Side-chain replacements in a nanobody against a Bacteroidales nucleotidyltransferase domain protein

The target was a polymerase beta nucleotidyltransferase domain-containing protein from Bacteroidales.

Target sequence: MYGLSDTVITDICSVFRSFPNIDKVLIFGSRAKGTYSEGSDIDLAAVGENITFNQLMDINIQIEDLGLLYKVDVVDYNKNVGTPIGEHIDRVGLLFYEKQ

Starting nanobody, numbered sequentially along the chain: QVQLQESGGGLVQAGGSLRLSCAASGHSISLYVMGWFRQAPGKEREFVGAIGLSGIVTSYADSVKDRFTISRDNAKNTVYLEMNNLKPEDTAVYYCAASPYLGVDNRGPERYAYWGQGTQVTVSS

Co-folded model of the target and the binder:
């Protein structure tokens, strides 16, 4: 899905499960548009309430510790509302993770 | 599961206005792209418009652009379709729908997981 193996998706999602204030994660960029190549970045937007800078840094560190062959970038959706990135996410963003 | 219920349909003269409401229950719509579709007799269901999570970004079918406006009120768990300058060709059953896939540019009905039962809009000449 999105040009990614189930294992890659499962491993990334397990990081988000440890942050209960994150309700949903959206994938955007080339993988959401279907214009990706094999090595394309994984661009993610976390949707939740009161996501702190320290949480985002912790998320990015934990994802980096997975040792994936992809660059994964995670942004705060709410801080990007009304910006060009936020508009891109609203137009083409797809579900990557949903809190259970 | 999101349950959707449309209201506000009815009979209106050409050039008139109507406002449709879509009340949601069972789950908050704050994390869904919300869309409106319509189906005229003997025709396939067609995309009318959609509104993203932020309530800022919208997409409209060319046939309704500049006449119809979609808005959302997440606090009331409700989506609206304001229809102005109505024409006889706008006559249809109007459906509210919710998509977990997110992205207002994804106009196909297959992208929407939850549907209301529809409300009839009839525009007389």
């Amino acid at each position: 899905m999105y040009g990614l193996s189930d294992t890659v998706i499962t491993d990334i999602c397990s990081v988000f499960r440890s942050f209960p204030n994150i309700d949903k994660v959206l994938i955007f960029g080339s993988r959401a548009k279907g214009t990706y190549s094999e090595g394309s970045d994984i661009d993610l937007a976390a949707v939740g309430e009161n996501i702190t800078f320290n949480q985002l840094m912790d998320i990015n560190i934990q994802i980096e510790d997975l040792g994936l062959l992809y660059k994964v970038d995670v942004v705060d959706y709410n801080k990007n509302v009304g910006t060009p990135i936020g508009e891109h996410i609203d137009r083409v963003g797809l579900l990557f993770y949903e809190k259970q | 599961q999101v349950q959707l219920q449309e209201s506000g349909g009815g009979l209106v003269q050409a050039g008139g206005s109507l406002r449709l409401s879509c009340a949601a229950s069972g789950h908050s719509i704050s994390l869904y792209v919300m869309g409106w579709f319509r189906q005229a007799p003997g025709k396939e269901r067609e995309f009318v418009g959609a509104i993203g999570l932020s309530g800022i970004v919208t997409s409209y079918a060319d046939s309704v652009k500049d006449r119809f406006t979609i808005s959302r009120d997440n606090a009331k768990n409700t989506v609206y379709l304001e229809m102005n300058n109505l024409k006889p060709e706008d006559t249809a059953v109007y459906y509210c729908a919710a998509s977990p896939y997110l992205g207002v540019d994804n106009r196909g009905p297959e992208r929407y997981a939850y549907w209301g039962q529809g409300t009839q809009v009839t525009v007389s000449s």

All structures and outcomes below come from a structural model and are plausible predictions that no experiment has checked.

The first variant, Y101E in the nanobody's CDR3, ranked about the same as the starting design. Y101 had formed a backbone-to-backbone hydrogen bond with L95, in a strand of the target. Glutamate kept that bond, which needs no particular side chain, and also rested against L95. The starting design remained the running best.

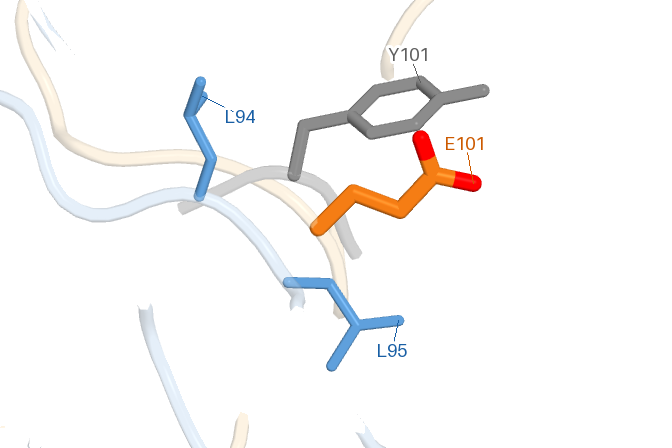
Y101E near target L94 and L95, with the old side chain in gray, the new one in orange and target residues in blue. Here and below, any dashes link polar atoms that lie close in one sampled model; the text follows the consensus of the predictions, so the two can differ.

With L102Y/N106Y, also in CDR3, the nanobody was much less likely to bind, by the model. L102 had only grazed target G93 and L94, and N106 had grazed target R91 and L94. With tyrosine at both positions, the model could not place the nanobody reliably. The rings may have crowded the loop, though neither could be blamed individually, and both were dropped.

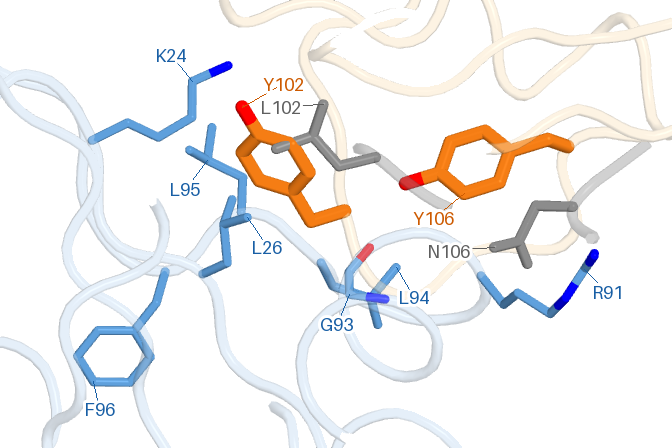
L102Y/N106Y laid onto the earlier design's pose, near target R91, G93, L94 and L95.

The CDR3 pair L102M/G103E was predicted to destabilize the complex severely. The nanobody's G103 had lain lightly along the target from D90 to G93, where a helix ends in a loop, and the variant had no dependable binding arrangement. Adding a charged side chain where there had been none was a plausible cause, but methionine could also have contributed.

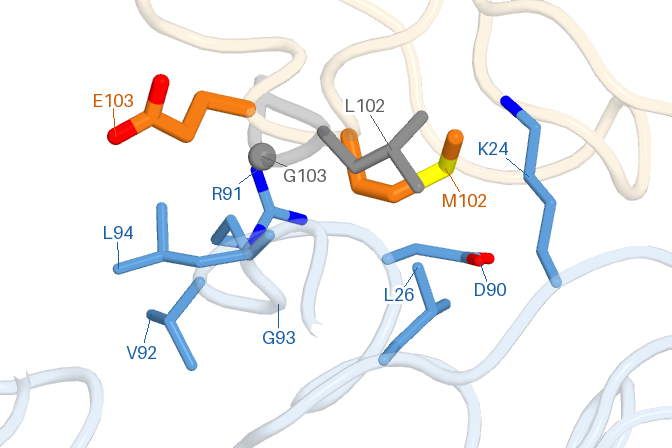
L102M/G103E beside the target stretch from D90 to L94.

Y32I, in CDR1, ranked far worse. The nanobody's Y32 had made no consistent contact with the target, so lost contacts did not explain why the predicted placement became uncertain. The ring may have supported the nanobody's own loops in a way that isoleucine could not.

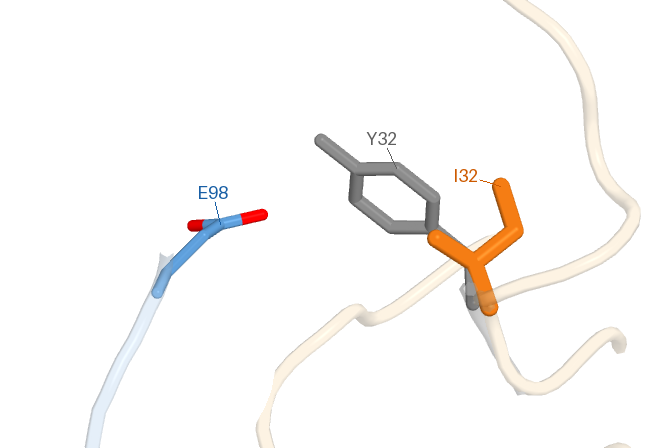
Y32I with target E98.

G103E on its own was predicted to be very harmful, again leaving the complex without a well-defined structure. This replacement was therefore sufficient to disrupt the model without L102M. Glycine can approach another chain closely and adopt backbone angles that other residues resist, and either property could have mattered beside target D90 to G93.

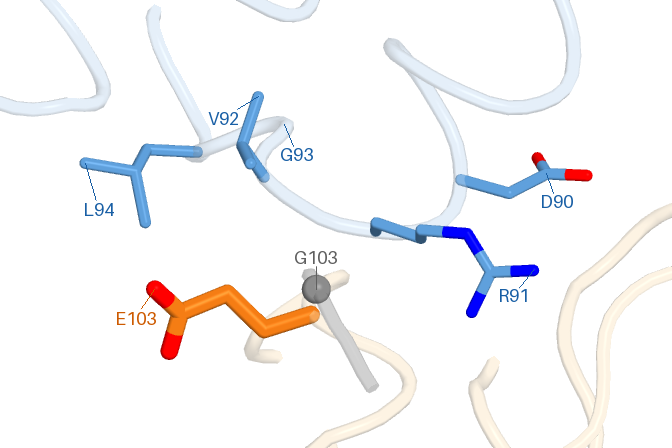
G103E beside target D90, R91, V92, G93 and L94.

G103P also made the modelled interaction much weaker, with no reliable placement against the target. Proline is uncharged, so charge alone could not account for the sensitivity of this CDR3 position. Like glutamate, it adds bulk and restricts the backbone, and it also lacks an amide hydrogen to donate. The running best kept its glycine.

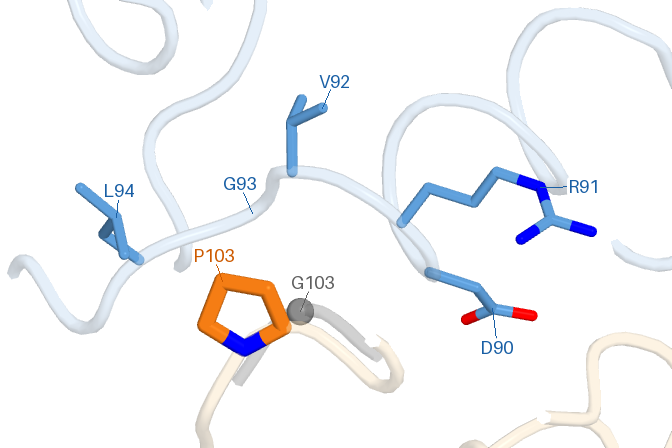
G103P alongside target residues D90 to L94.

P100N, in CDR3, was predicted to stabilize the complex. Proline had made only glancing contact with target K24 and L95. Asparagine formed a backbone hydrogen bond to target K24, with further hydrogen bonds to K24 and E98, both in target strands. Its neutral amide can donate and accept, which suits a site between opposite charges, although removing the rigid proline may itself have helped. This variant became the running best.

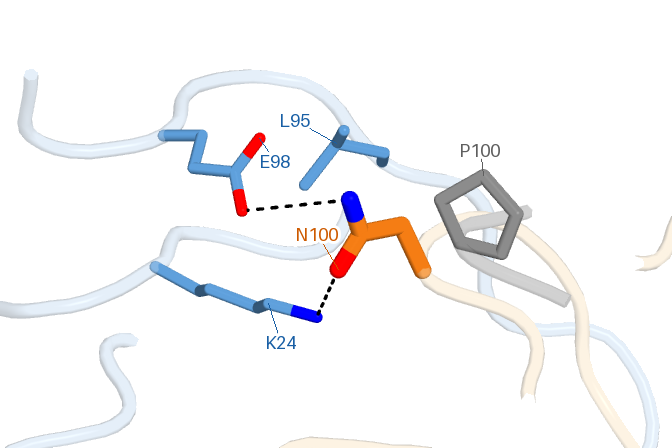
P100N with target K24, L95 and E98.

G103D/D105E ranked far below the new running best, and its position on the target was uncertain. In that running best, the nanobody's G103 formed a backbone hydrogen bond with the backbone of target G93. Its D105 lay against target R91, holding it through both a backbone bond and a salt bridge. The earlier results made loss of glycine the likelier cause, but the effect of lengthening the acid at 105 was not separated from it.

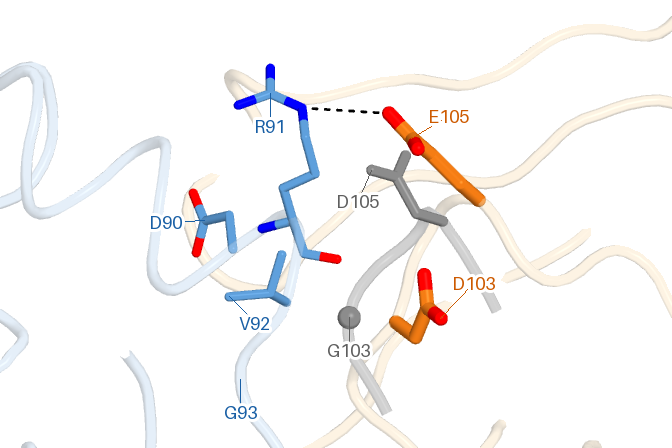
G103D/D105E beside target D90, R91, V92 and G93.

L53M/V104D, spanning CDR2 and CDR3, was much less likely to bind, by the model, which found no convincing arrangement for the complex. The nanobody's L53 had rested against target Y77, while V104 had lain against target R91 and bonded to the backbone of D90 and R91. Aspartate would have exchanged a nonpolar surface for a negative charge close to target D90, and methionine might have fitted Y77 less well. Either could have been responsible, and neither was kept.

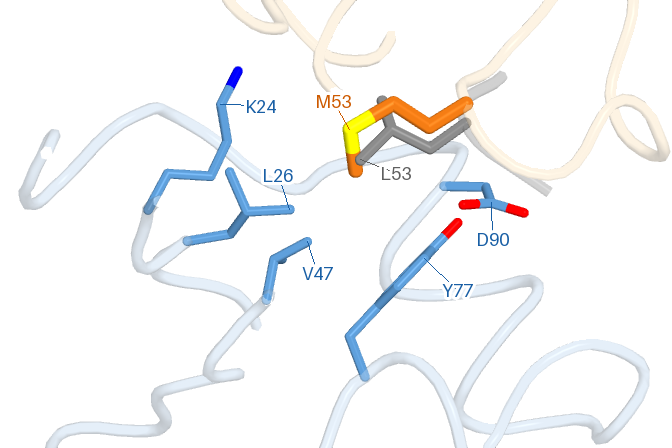
L53M near target V47, Y77 and D90.

S30R/L102I made the modelled interaction stronger. In CDR1, serine had had no persistent target contact, whereas the long, positive arginine reached E49 in a target loop and formed a salt bridge. In CDR3, isoleucine brushed target G93 and L94 much as leucine had. The salt bridge was the more visible change, but the gain belonged to the pair, and both replacements entered the running best.

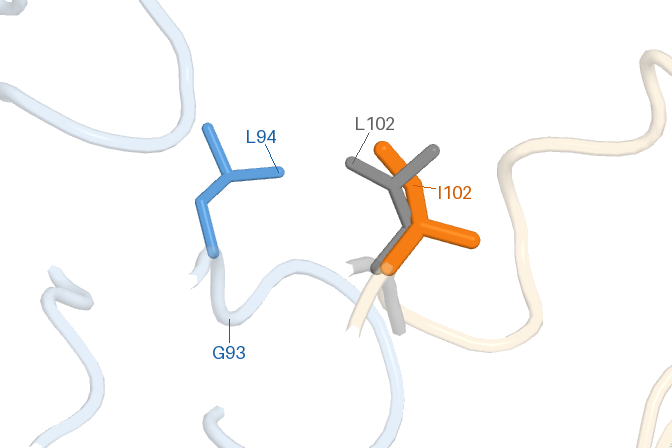
L102I beside target G93 and L94.

L53Y, in CDR2, was predicted to destabilize the complex greatly. Leucine had nestled against target V47 and Y77, and tyrosine touched the same residues, so the contacts alone did not explain the loss. The patch may have suited a compact aliphatic group better than a larger, rigid ring with a hydroxyl. Leucine was retained.

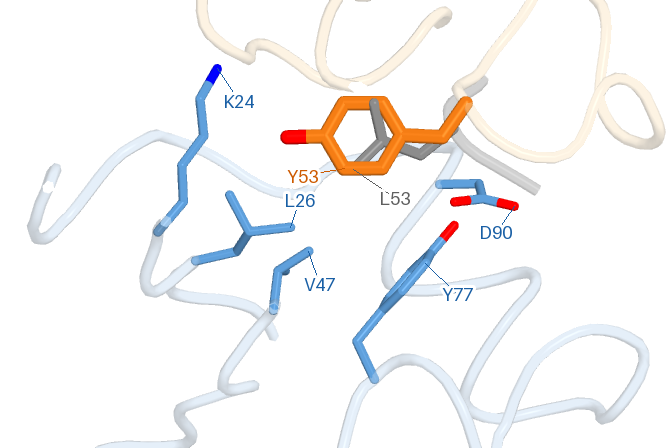
L53Y near target V47 and Y77.

L31F, in CDR1, ranked worse than the running best. Both side chains lay against target D23 and K24, and the backbone hydrogen bond to K24 survived. The contacts again offered no clear cause, though the ring may have fitted less comfortably against this strand while gaining no new partner.

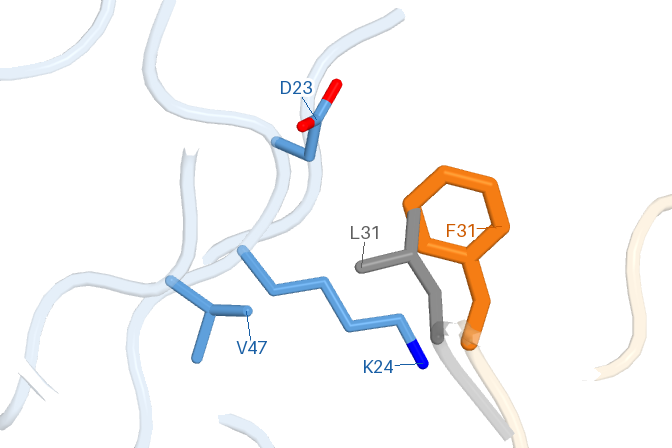
L31F with target D23, K24 and V47.

The modelled interaction became weaker with V57Y in CDR2. Valine had sat against E87, D90 and R91 on a target helix. Tyrosine kept E87 and D90 but lost R91, and the neighboring nanobody residue T58 lost its backbone hydrogen bond to R91 as well. The larger side chain seemed to have disturbed the local fit, and valine stayed.

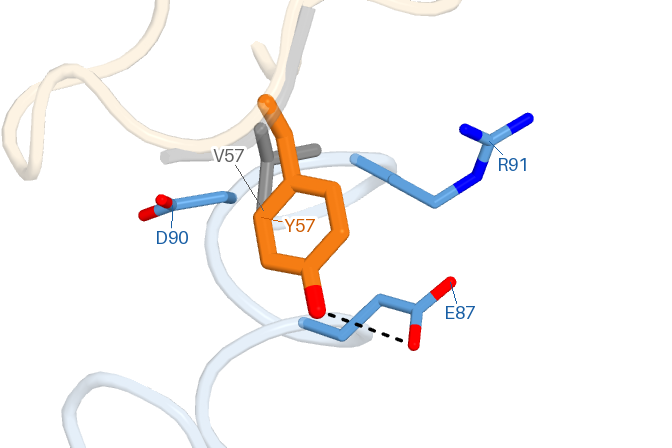
V57Y against target E87, D90 and R91.

N100K was predicted to be harmful. Asparagine in the running best hydrogen-bonded to target K24. Lysine made a backbone hydrogen bond to K24, lay against target E98 and formed a salt bridge with it, yet this did not yield a better design. Its positive charge so near target K24, or the cost of immobilizing a long polar chain, may have outweighed the attraction.

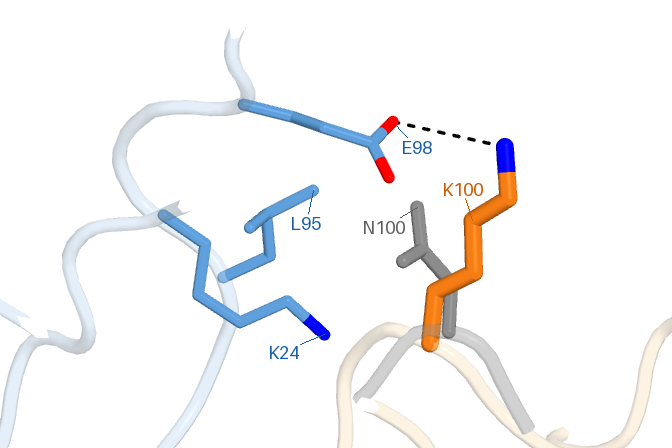
N100K with target K24, L95 and E98.

D105N, which removed a CDR3 charge with little change in shape, ranked worse. Asparagine kept the backbone bond and close contact with target R91 but could not form the salt bridge. The nanobody's V57 and V104 also lost their packing against R91, and T58 lost its hydrogen bond to it. This suggested that aspartate held the arginine where both CDR2 and CDR3 could use it, and the running best kept D105.

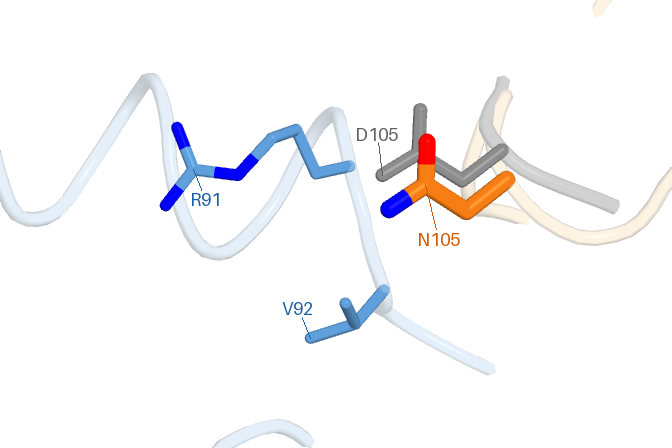
D105N beside target R91 and V92.

G103V left the nanobody far less likely to bind, by the model. Glycine had bonded to the backbone of target G93, whereas with valine no trustworthy complex emerged. Acidic, cyclic and branched nonpolar side chains had now all been unfavorable here, consistent with a need for glycine's small size or backbone freedom.

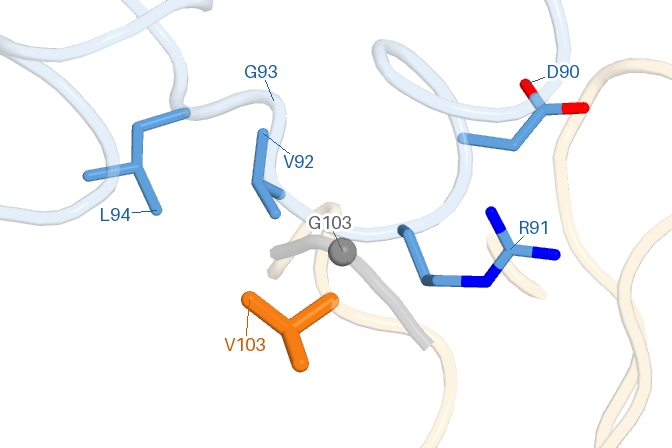
G103V beside the target segment from D90 to L94.

Y101E, made this time in the design carrying S30R/P100N/L102I, was predicted to stabilize the complex greatly. In this background the nanobody's Y101 leaned against target L26 and no longer showed its backbone bond to target L95. Glutamate gave up the L26 contact and restored the bond. Since it formed no salt bridge, the benefit may have come from letting CDR3 settle against the target strand. That would also explain why the same replacement made little difference in the starting design, where the bond was already present. The variant became the running best.

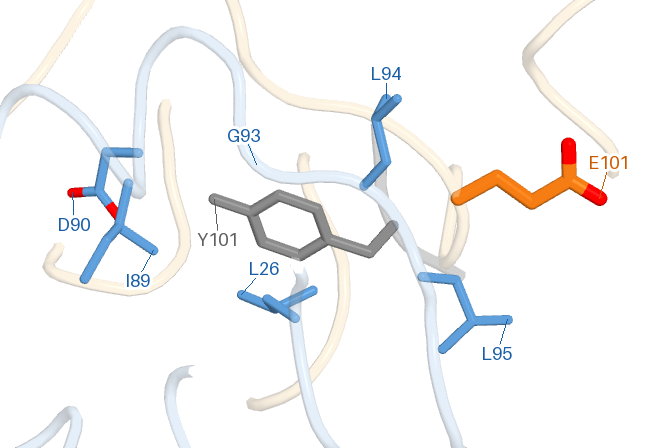
Y101E near target L26, L94 and L95.

I102V was predicted to be harmless, but brought no gain. Isoleucine and valine both rested against target L94, suggesting that this CDR3 contact did not need isoleucine's extra carbon. The running best kept isoleucine.

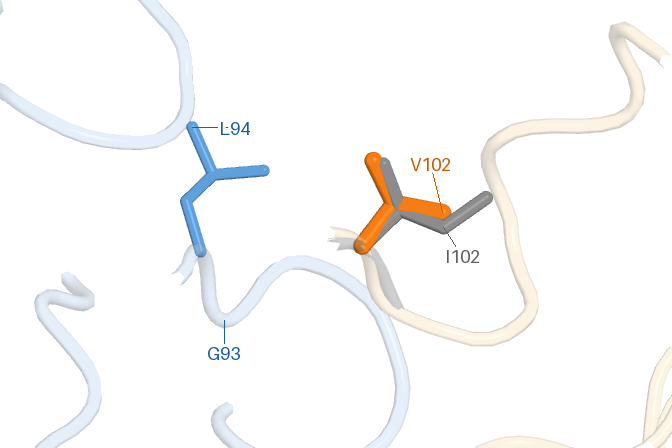
I102V next to target G93 and L94.

N100F ranked about level with the running best. Phenylalanine preserved the backbone hydrogen bond to target K24 and lost asparagine's hydrogen bond to E98. It instead spread against target K24, L95 and E98, and the nanobody's E101 gained contact with L95. Packing apparently compensated for the polar bond, so the position accepted two quite different uncharged side chains. Asparagine was retained.

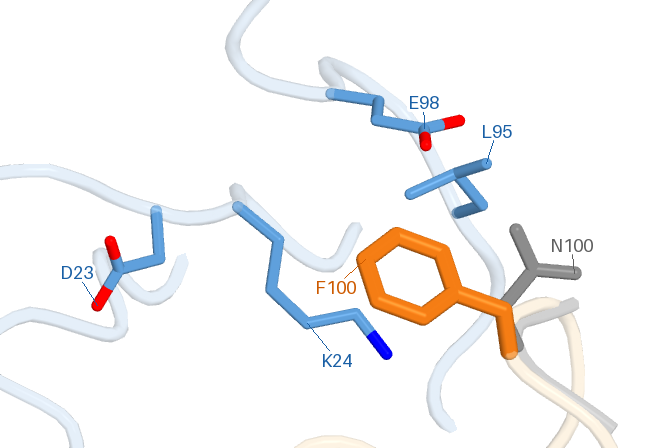
N100F with target D23, K24, L95 and E98.

The best design overall carried S30R/P100N/Y101E/L102I. It ranked far better than the starting nanobody, and its interface was predicted with confidence.

Final nanobody sequence: QVQLQESGGGLVQAGGSLRLSCAASGHSIRLYVMGWFRQAPGKEREFVGAIGLSGIVTSYADSVKDRFTISRDNAKNTVYLEMNNLKPEDTAVYYCAASNEIGVDNRGPERYAYWGQGTQVTVSS

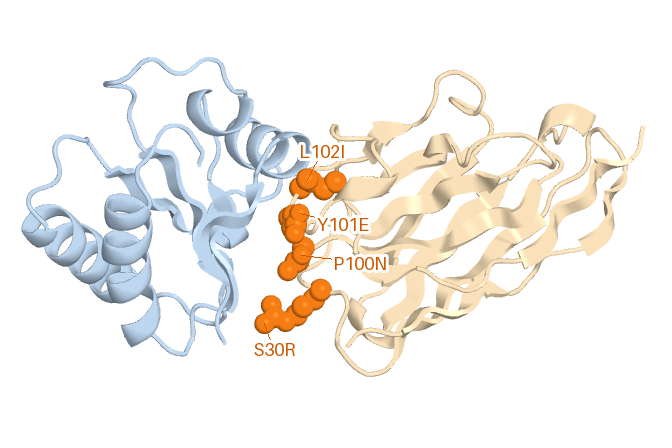
The whole final complex, with the target in pale blue, the nanobody in pale orange and the side chains that differ from the start as orange spheres.

The predictions for this target favored, above all, a CDR3 whose backbone could lie close along target D90 to L95. In the final model, nanobody E101 bonded to the backbone of target L95, G103 to G93, V104 to D90 and R91, and D105 to R91. This arrangement called for glycine at 103 and the negative charge of aspartate at 105. Glutamate was preferred to tyrosine at 101 once the other replacements were present. Isoleucine or valine served at 102 against target L94, and position 100 favored uncharged asparagine or phenylalanine between target K24 and E98.

In the other loops, the model favored modest aliphatic side chains: leucine at 31 against target D23 and V47, leucine at 53 against V47 and Y77, and valine at 57 against the helix bearing R91. Nanobody S54, never varied, hydrogen-bonded to target Y77 and D90 and touched V81, while T58 bonded to R91. Arginine at 30 was favored together with L102I, and its acidic partner on the target shifted from E49 to D23 in the final model.

The predictions argued against any side chain at nanobody position 103, aromatic rings at 31, 53 or 57, lysine or proline at 100, removing the charge at 105, and exchanging Y32 for isoleucine. The pairs L102Y/N106Y and L53M/V104D were also disfavored, though their members were not tested separately.